Designing a minibinder against the Roseburia 4'-phosphopantetheinyl transferase Sfp

The chemical problem at this site on Sfp, a 4'-phosphopantetheinyl transferase from Roseburia, is that greasy and charged side chains sit side by side. A binder has to cover aromatic and aliphatic surface while accommodating lysines, arginines and carboxylates that are costly to strip of water.

The target sequence is: MDKQKKLRVFYSDISALRDRSDQPQLWEFLCYARQQKIKQCKNEDDRLRAFGAGLLLEYGLRQYGYTQTIPVGSSAAAELEQTGQTRSLQQVRFVYGENGKPYLGTGQGERLPLMFNLSHSGMYVAAAFGTEDIGVDVELMRTGKQKIAQRFFAEDERKYLEKCWTDEAFTGIWTRKEAYIKAVGTGIAMSLDSFSTMEEQVGEYYLKTWNVKRDVWLSVCRKGSVIERCLPEKIALEQVFL

The starting minibinder, 65 residues long, is: MRLRFTLGEKDAILLFRIREIFGGDVKVENDLVDVSLSSDDDVDELIDLFDVSDYDGDYEVEIWV

Predicted complex (target, then binder):
């Protein structure tokens, strides 16, 4: 199977980065735009989330042979050539289409076929990569959101929760709906009650959900085919770049 | 009673959802959103929506006599 075409879902507990964010070698794995975004954050937790999301994005890109940080002719590129390995990192950047949605492109702006999406909640970040439209959502457990479910969920989702409310079930459904919207939508958001996530398939899109910690849910949604044998990969961001 | 808050770059979806609930009671001028509310339950629903939307700005609730 071509690794560049395989759906992969990553997540990380970024709380471990709190004692590592002062290490200059980790900053080298963040593109300039991300570094500026982090410096502009006033809240320490927001800075940590932007830092962790940037590292997870770079980690995921590298699993597909891409990078936002190593220029052509860098020591990393030279090392790969010396070893004779087929691992080479192609520099990419965000390129924006007519609708404003970013996609990955070459330095010349040619669109690349890798799709991705990011999410964060609390001290967790998530990223999904693949070749089809894709959305990912990670959520800490929400409590007492009965009014949100009543207002925004589809009828069968509401009936499911009305039979036996749990905050876990609400949070699971919420992450599925957010992942779907991210996978489908460019531009204006759709009404959450116009579709149901009670099944694994919504139109041409397929969903999968994991409870990755007692109070953390992760959903991925992608177009095209059933999501089989995909497990989210937990990444220790404080370790993988050192 | 009114609730007022300022939109950031990431809050377009939040505004869409607020308009789904409150419709014509939502007025937007530049970045300032003004929502006319009829009850404390409306305030609670809007606060819950802020929470699930990860809204990180400030808001003010004014009660009309």
């Amino acid at each position: 199977m071509d690794k560049q075409k395989k759906l992969r879902v990553f997540y990380s507990d970024i709380s471990a980065l709190r004692d590592r964010s002062d290490q200059p070698q980790l900053w080298e794995f963040l593109c300039y735009a991300r570094q500026q975004k982090i410096k502009q954050c006033k809240n320490e937790d927001d800075r940590l989330r932007a830092f962790g999301a940037g590292l997870l994005l770079e980690y995921g890109l590298r699993q597909y042979g891409y990078t936002q940080t190593i220029p052509v002719g860098s020591s990393a590129a030279a090392e790969l050539e010396q070893t004779g390995q087929t691992r080479s990192l192609q520099q990419v950047r965000f390129v924006y289409g007519e609708n404003g949605k970013p996609y990955l492109g070459t330095g010349q702006g040619e669109r690349l076929p890798l799709m991705f999406n990011l999410s964060h909640s609390g001290m967790y970040v998530a990223a999904a990569f693949g070749t089809e439209d894709i959305g990912v959502d990670v959520e800490l457990m929400r409590t007492g959101k009965q009014k949100i479910a009543q207002r925004f969920f589809a009828e069968d989702e509401r009936k499911y929760l009305e039979k036996c409310w749990t905050d876990e079930a609400f949070t699971g459904i919420w992450t599925r709906k957010e992942a779907y919207i991210k996978a489908v939508g460019t531009g204006i958001a759709m009404s959450l009650d116009s579709f149901s996530t009670m099944e694994e398939q919504v139109g041409e899109y397929y969903l999968k959900t994991w409870n990755v910690k007692r109070d953390v849910w992760l959903s991925v949604c992608r177009k095209g085919s059933v999501i089989e044998r995909c497990l989210p990969e937990k990444i220790a961001l404080e370790q993988v770049f050192l | 009673m009114r609730l007022r808050f300022t939109l950031g770059e990431k809050d377009a979806i939040l505004l869409f959802r607020i308009r789904e609930i409150f419709g014509g009671d939502v007025k937007v001028e530049n970045d300032l959103v003004d929502v006319s509310l009829s009850s404390d339950d409306d305030v609670d629903e809007l606060i819950d929506l802020f929470d699930v939307s990860d809204y990180d700005g400030d808001y003010e609730v004014e009660i009309w006599v």

Nothing here is measured in a lab: the structures are computed, and each effect is judged from a prediction of the interface. The starting binder meets the target mainly through two helices and a loop. Each round makes substitutions in the parent sequence, meaning the best design up to that point.

1. If the binder takes on arginine 17 to isoleucine, in helix 1, its engagement with the target will likely be impaired. Arg17 lies against target Phe152 and Leu192 and forms a salt bridge with target Glu178. Isoleucine keeps both hydrophobic contacts but cannot pair with the acid. The binder also shifts, bringing its Glu9 to target Leu118, His120 and Lys182 while losing contacts with target Ser191, Arg151 and Lys147. The charge may therefore help fix the binder's position. The parent sequence stays.

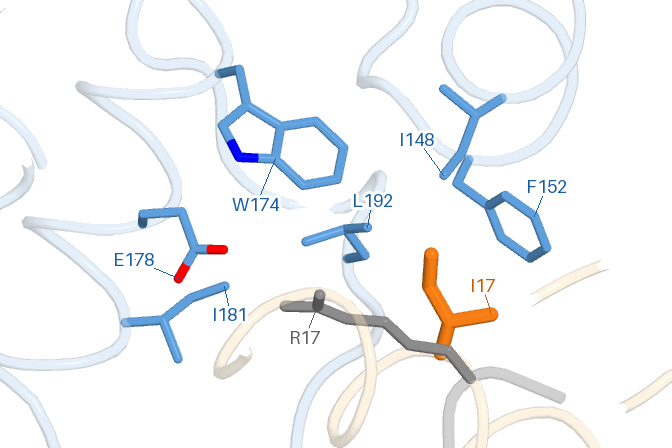
Arginine 17 to isoleucine, with the old side chain in gray, the new one in orange, and target residues including Phe152, Glu178 and Leu192 in blue. Only one of the repeated predictions is pictured each time, with dashes for its possible hydrogen bonds; only those that persist from model to model count as bonds in the text.

2. Once aspartate 44 to glycine, glutamate 45 to lysine and aspartate 54 to histidine are introduced, the design is predicted to become a far weaker binder. In the parent sequence, the two helix 2 acids graze target Lys147, while Asp54 in the loop pairs with target Arg142. The variant cannot be placed reliably and is dropped. Glycine could loosen the helix, lysine could repel the basic surface, and histidine could forfeit the salt bridge, but these effects cannot be separated.

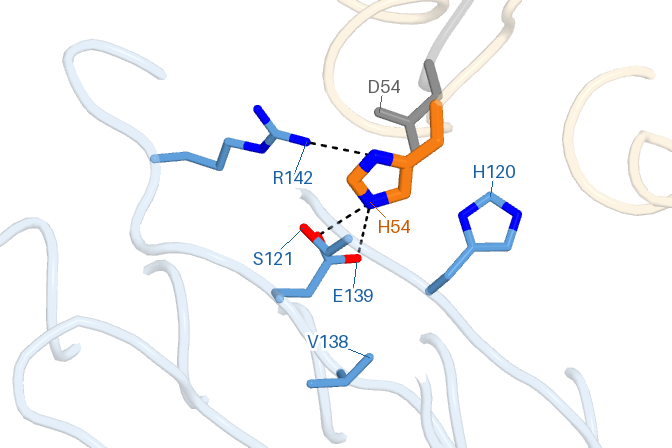
Aspartate 54 to histidine, shown with target His120, Glu139 and Arg142.

3. The binder bearing aspartate 51 to proline and valine 52 to methionine is expected to engage the target far less tightly than the parent sequence does. In helix 2, Asp51 pairs with target Arg142 and Lys145, and Val52 rests against target Lys145 and Trp174. No dependable binding geometry emerges after the change, so neither substitution is kept. Proline removes a charge and tends to disrupt helices, while methionine may be too long for the space.

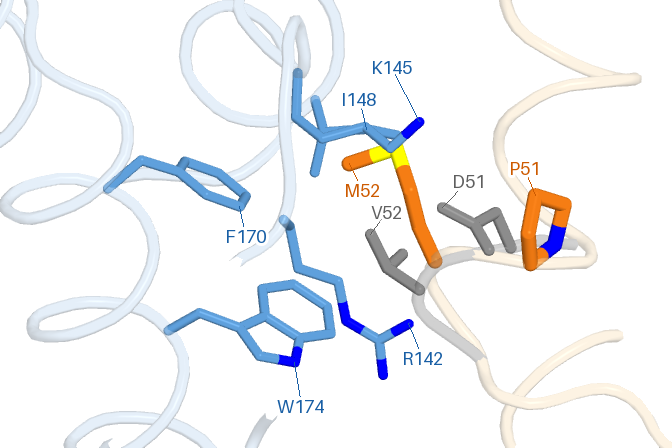
Aspartate 51 to proline and valine 52 to methionine, laid onto the earlier design's pose beside target Arg142, Lys145 and Trp174.

4. For glutamate 20 to glutamine, in helix 1, the computed verdict is neutral. Both side chains hydrogen bond to target Ser191, which suggests that this contact needs a polar group but no formal charge. Binder Phe16 loses its contact with target Ile188 at no evident net cost. The parent sequence keeps Glu20.

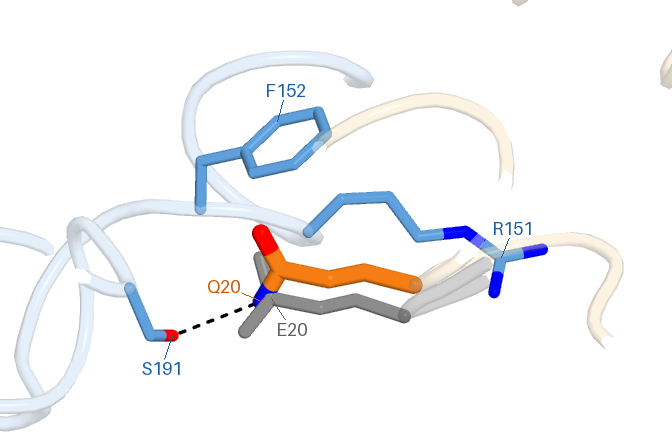
Glutamate 20 to glutamine, with target Arg151, Phe152 and Ser191.

5. With phenylalanine 16 to leucine, arginine 17 to glutamate and valine 52 to alanine, predicted affinity is severely compromised. Phe16 in helix 1 originally covers target Ile188, Ala189 and Met190, but the variant has no trustworthy placement to compare. Two hydrophobic side chains shrink, and position 17 would now present an acid to target Glu178. Any of these could contribute, and all are discarded.

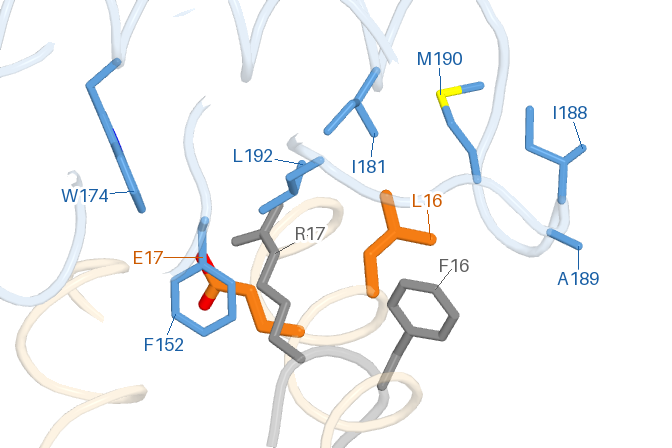
Phenylalanine 16 to leucine and arginine 17 to glutamate, with target Phe152, Ile188, Met190 and Leu192.

6. If the binder takes on isoleucine 21 to alanine, in helix 1, its predicted engagement is enhanced. Ile21 touches target Arg151 and Phe152, whereas alanine reaches only Arg151. Meanwhile binder Glu45 gains a contact with target Lys147. A plausible reading is that the small residue lets the binder settle more comfortably, and alanine also favors a helix more than isoleucine does. Ala21 enters the parent sequence.

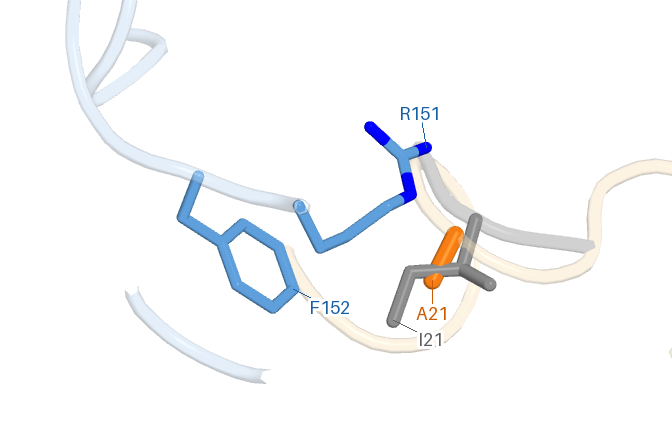
Isoleucine 21 to alanine, beside target Arg151 and Phe152.

7. Once glutamate 29 to asparagine is introduced, the design is modelled as neither a tighter nor a weaker binder. This position lies in strand 2, and neither residue makes lasting contact with the target, which probably explains the indifference. Glu29 stays.

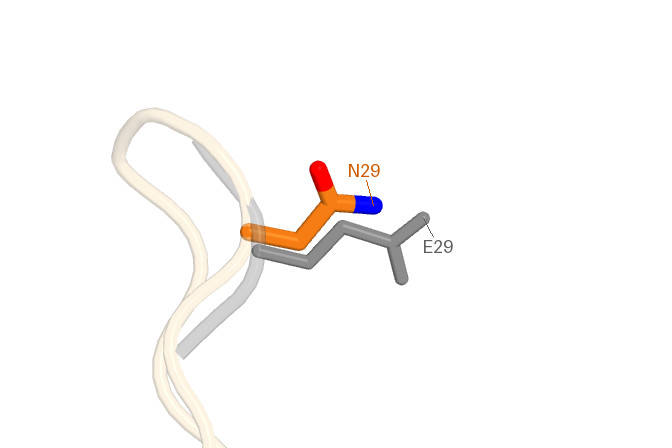
Glutamate 29 to asparagine, with no target residue close enough to be drawn.

8. The binder bearing phenylalanine 16 to histidine and aspartate 44 to asparagine is predicted to engage less tightly than the parent sequence does. His16 touches target Ile188 and Ala189 and hydrogen bonds to the Ile188 backbone, but loses Met190. Asn44 gives up a marginal contact with target Lys147. Binder Glu20 also trades packing against target Ser191 for Phe152 and approaches the like charge of target Asp193. The new hydrogen bond apparently cannot offset these changes, though neither substitution can be blamed alone. Both are dropped.

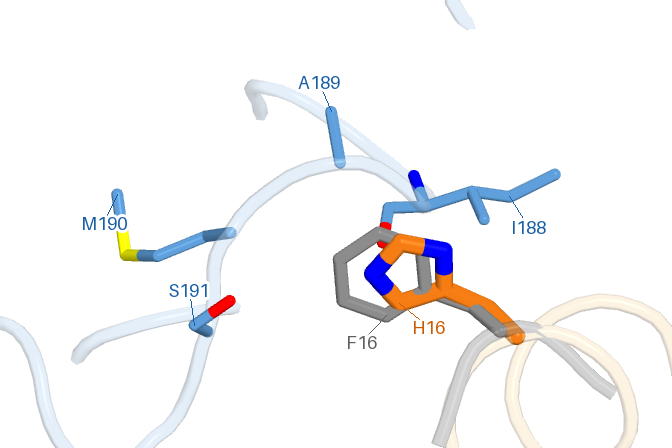
Phenylalanine 16 to histidine, with target Ile188, Ala189, Met190 and Ser191.

9. For isoleucine 18 to valine together with phenylalanine 22 to tyrosine, the computed verdict is a gain. Neither helix 1 position has a persistent target contact beforehand, and afterwards Tyr22 only brushes target Arg151. The neighboring binder Ala21, however, gains a backbone hydrogen bond to Arg151 and a contact with target Phe152. The pair may adjust how the helix sits, enough to outweigh binder Glu20 coming close to target Asp193. Both substitutions are carried forward.

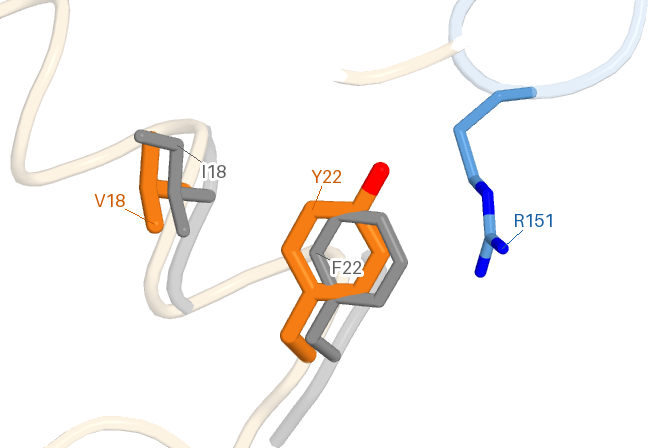
Isoleucine 18 to valine and phenylalanine 22 to tyrosine, with target Arg151.

10. With arginine 17 to proline and valine 52 to tyrosine, predicted affinity is heavily compromised. In the parent sequence, Val52 now nestles among target Lys145, Ile148, Phe170 and Trp174, while Arg17 still pairs with target Glu178. The variant yields no convincing complex and is set aside. Tyrosine may overfill the valine's pocket, and proline would both remove the salt bridge and strain helix 1.

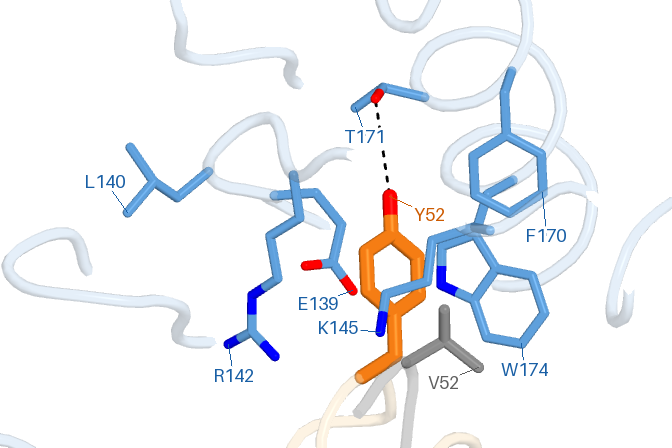
Valine 52 to tyrosine, with target Arg142, Lys145, Phe170 and Trp174.

11. If the binder takes on arginine 17 to lysine, aspartate 41 to tyrosine and aspartate 48 to tryptophan, its engagement is expected to be greatly impaired. In helix 2, Asp41 touches target Lys147, and Asp48 lies against target Ile148 while pairing with Lys145. The variant's placement is too uncertain to read contacts from. Bulky aromatics plausibly suit this lysine-rich patch poorly, so the round cannot tell us whether lysine alone could replace binder Arg17. The parent sequence is unchanged.

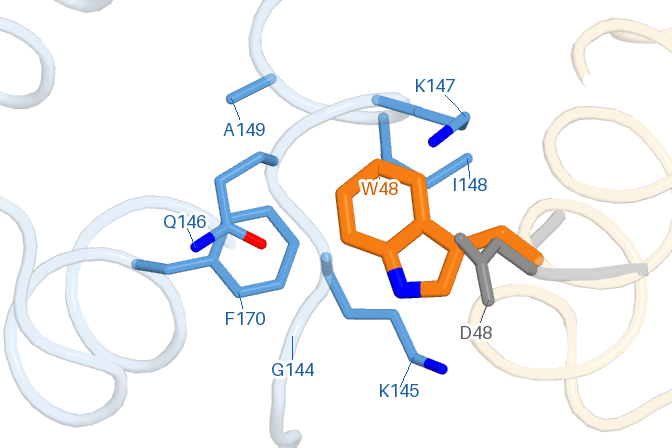
Aspartate 48 to tryptophan, laid onto the earlier design's pose with target Lys145, Lys147 and Ile148.

12. Once aspartate 25 to asparagine, aspartate 40 to glutamate and tryptophan 64 to aspartate are introduced, the design is predicted to become a tighter binder. Binder positions 25 and 64 are in loops and position 40 is in helix 2. None holds a target contact before or after, so the contacts do not explain the gain. All three join the parent sequence.

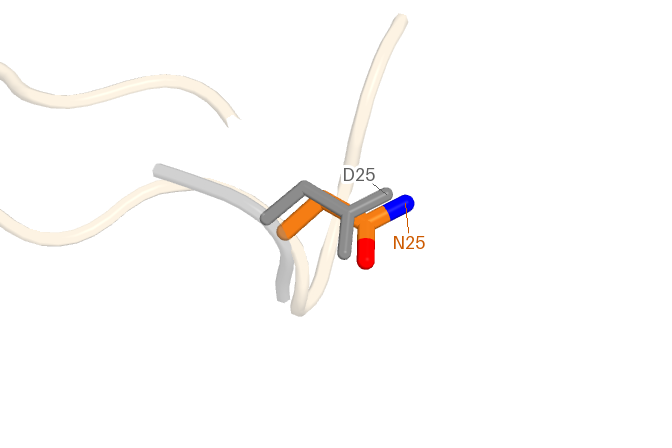
Aspartate 25 to asparagine, with no target residue near enough to appear.

13. The binder bearing glutamate 20 to glutamine, alanine 21 to isoleucine and valine 52 to alanine is expected to engage far less tightly than the parent sequence does. It finds no reliable orientation and is rejected. Gln20 alone is neutral in round 4, albeit in an earlier background, so suspicion falls on the other two. Ile21 undoes round 6 where the binder now sits close to target Arg151 and Phe152, and Ala52 would underfill the pocket by target Phe170 and Trp174.

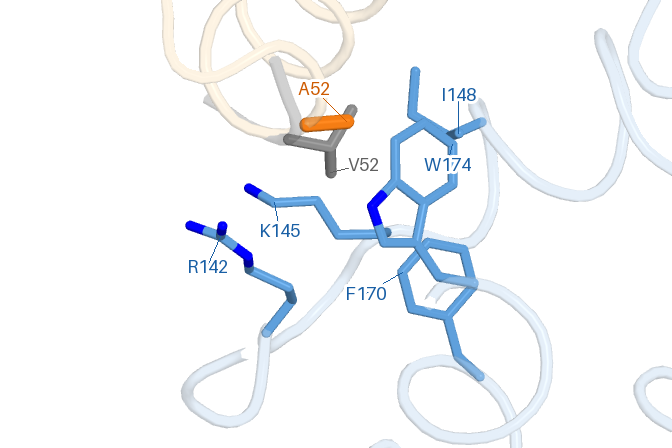
Valine 52 to alanine, laid onto the earlier design's pose with target Ile148, Phe170 and Trp174.

14. For alanine 12 to glycine, phenylalanine 16 to isoleucine and arginine 17 to tyrosine, all in helix 1, the computed verdict is a large loss. Position 12 stays clear of the target, and Ile16 merely skims target Thr186 and Met190 where phenylalanine covers Ala189 and Met190. Tyr17 touches target Trp174, Ile181 and Leu192, but leaves Phe152 and replaces the Glu178 salt bridge with a hydrogen bond. Elsewhere, binder Glu9 and Ile13 gain contacts, while Ala21 and Glu45 lose packing against target Arg151 and Lys147, respectively. The new contacts seem poor replacements for the old, and glycine may also weaken the helix. Nothing is kept.

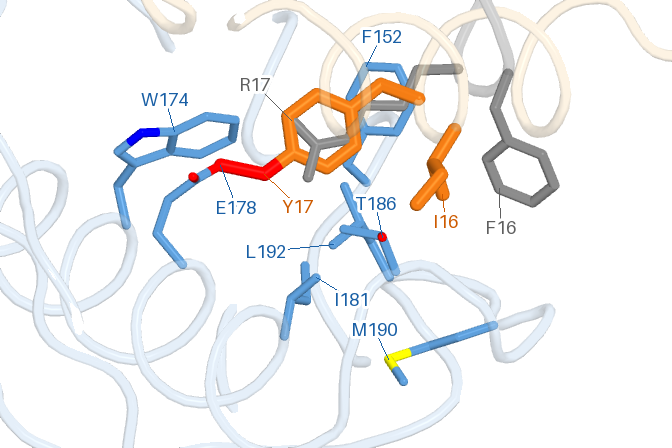
Phenylalanine 16 to isoleucine and arginine 17 to tyrosine, with target Trp174, Glu178, Met190 and Leu192.

15. With aspartate 51 to valine, in helix 2, predicted affinity is compromised. Asp51 makes salt bridges with target Arg142 and Lys145, plus a backbone hydrogen bond to Arg142. Valine retains only the packing against Lys145. Since this substitution comes alone, it is good evidence that a carboxylate suits the spot between these two basic residues. Asp51 stays.

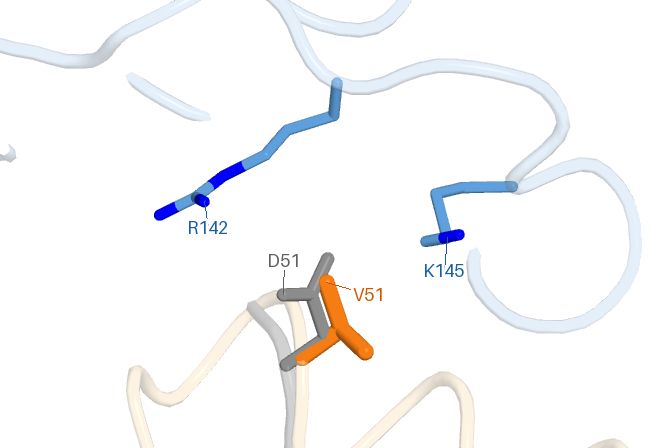
Aspartate 51 to valine, beside target Arg142 and Lys145.

16. If the binder takes on arginine 17 to glutamine, its modelled engagement is greatly impaired. Glutamine still touches target Leu192 and hydrogen bonds to the backbone of target Met190, but the Phe152 contact and Glu178 salt bridge disappear. Binder Glu20 and Ala21 lose packing too, though Ile13 and Val52 gain contacts. Together with round 1, this suggests that the position needs both arginine's long stem and its charged tip. The parent sequence keeps Arg17.

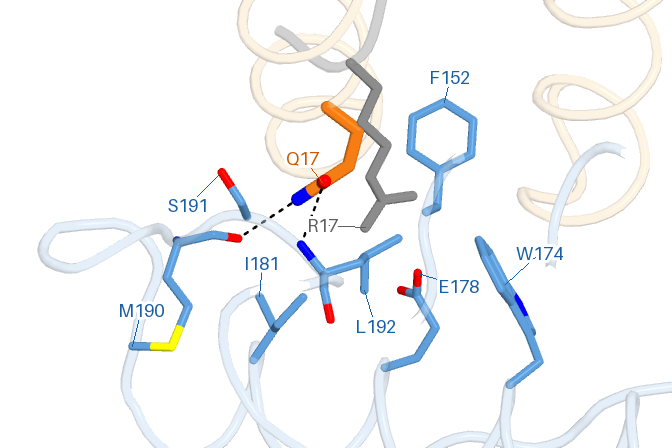
Arginine 17 to glutamine, with target Phe152, Glu178, Met190 and Leu192.

17. Once phenylalanine 16 to methionine, glutamate 45 to aspartate and valine 52 to phenylalanine are introduced, the design is predicted to become a much weaker binder. Met16 hardly reaches target Ala189 and Met190. The shorter Asp45 pairs with target Lys145 instead of Arg151. Phe52 keeps target Trp174 but leaves Lys145, Ile148 and Phe170 for Glu139 and Arg142, as though the ring cannot fit the valine's pocket. Binder Asp42 and Asp48 form new salt bridges, while Arg17, Glu20 and Asp48 each lose some packing. The cause cannot be pinned on one substitution, and none is retained.

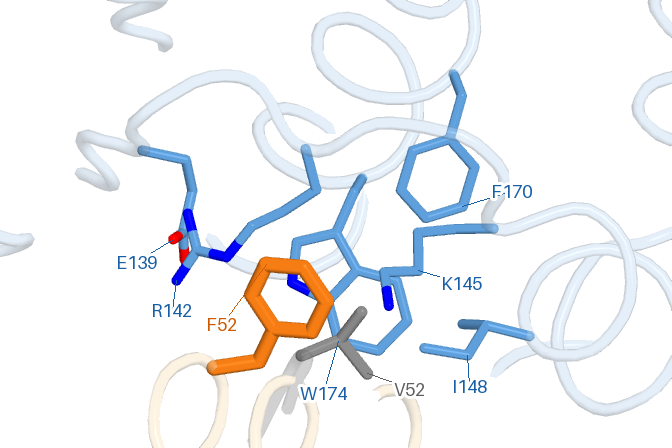
Valine 52 to phenylalanine, with target Glu139, Arg142, Phe170 and Trp174.

The best design overall comes from round 12. It carries Val18, Ala21, Tyr22, Asn25, Glu40 and Asp64, is predicted to bind far better than the start, and has a confidently modelled interface.

Its sequence is: MRLRFTLGEKDAILLFRVREAYGGNVKVENDLVDVSLSSEDDVDELIDLFDVSDYDGDYEVEIDV

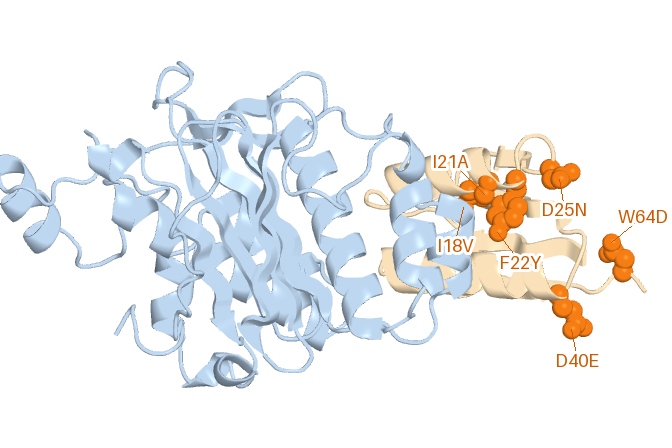
The whole final complex, with the target in pale blue, the binder in pale orange, and side chains that differ from the start as orange spheres.

On binder helix 1, the predictions favor arginine at 17, lying across target Phe152 and Leu192 and pairing with Glu178. They favor small alanine at 21 against target Arg151 and Phe152, and accept either glutamate or glutamine at 20 to hydrogen bond with target Ser191. Phenylalanine at 16 appears to suit target Ala189 and Met190, although it is never changed alone.

On helix 2 and the following loop, they favor acids at binder positions 45, 48, 51 and 54, facing target Arg151, Lys145 and Arg142, with the cleanest evidence for Asp51. A compact hydrophobic residue, valine, appears to fit at 52 among target Ile148, Phe170 and Trp174, though that rests on combined substitutions.

The predictions argue against replacing binder Arg17 with a neutral residue or stripping out the salt-bridging acids. More tentatively, they disfavor resizing Val52 and putting proline or glycine in the helices. Every predicted gain leaves these main anchors in place and comes from trimming position 21 or changing residues with little or no direct target contact.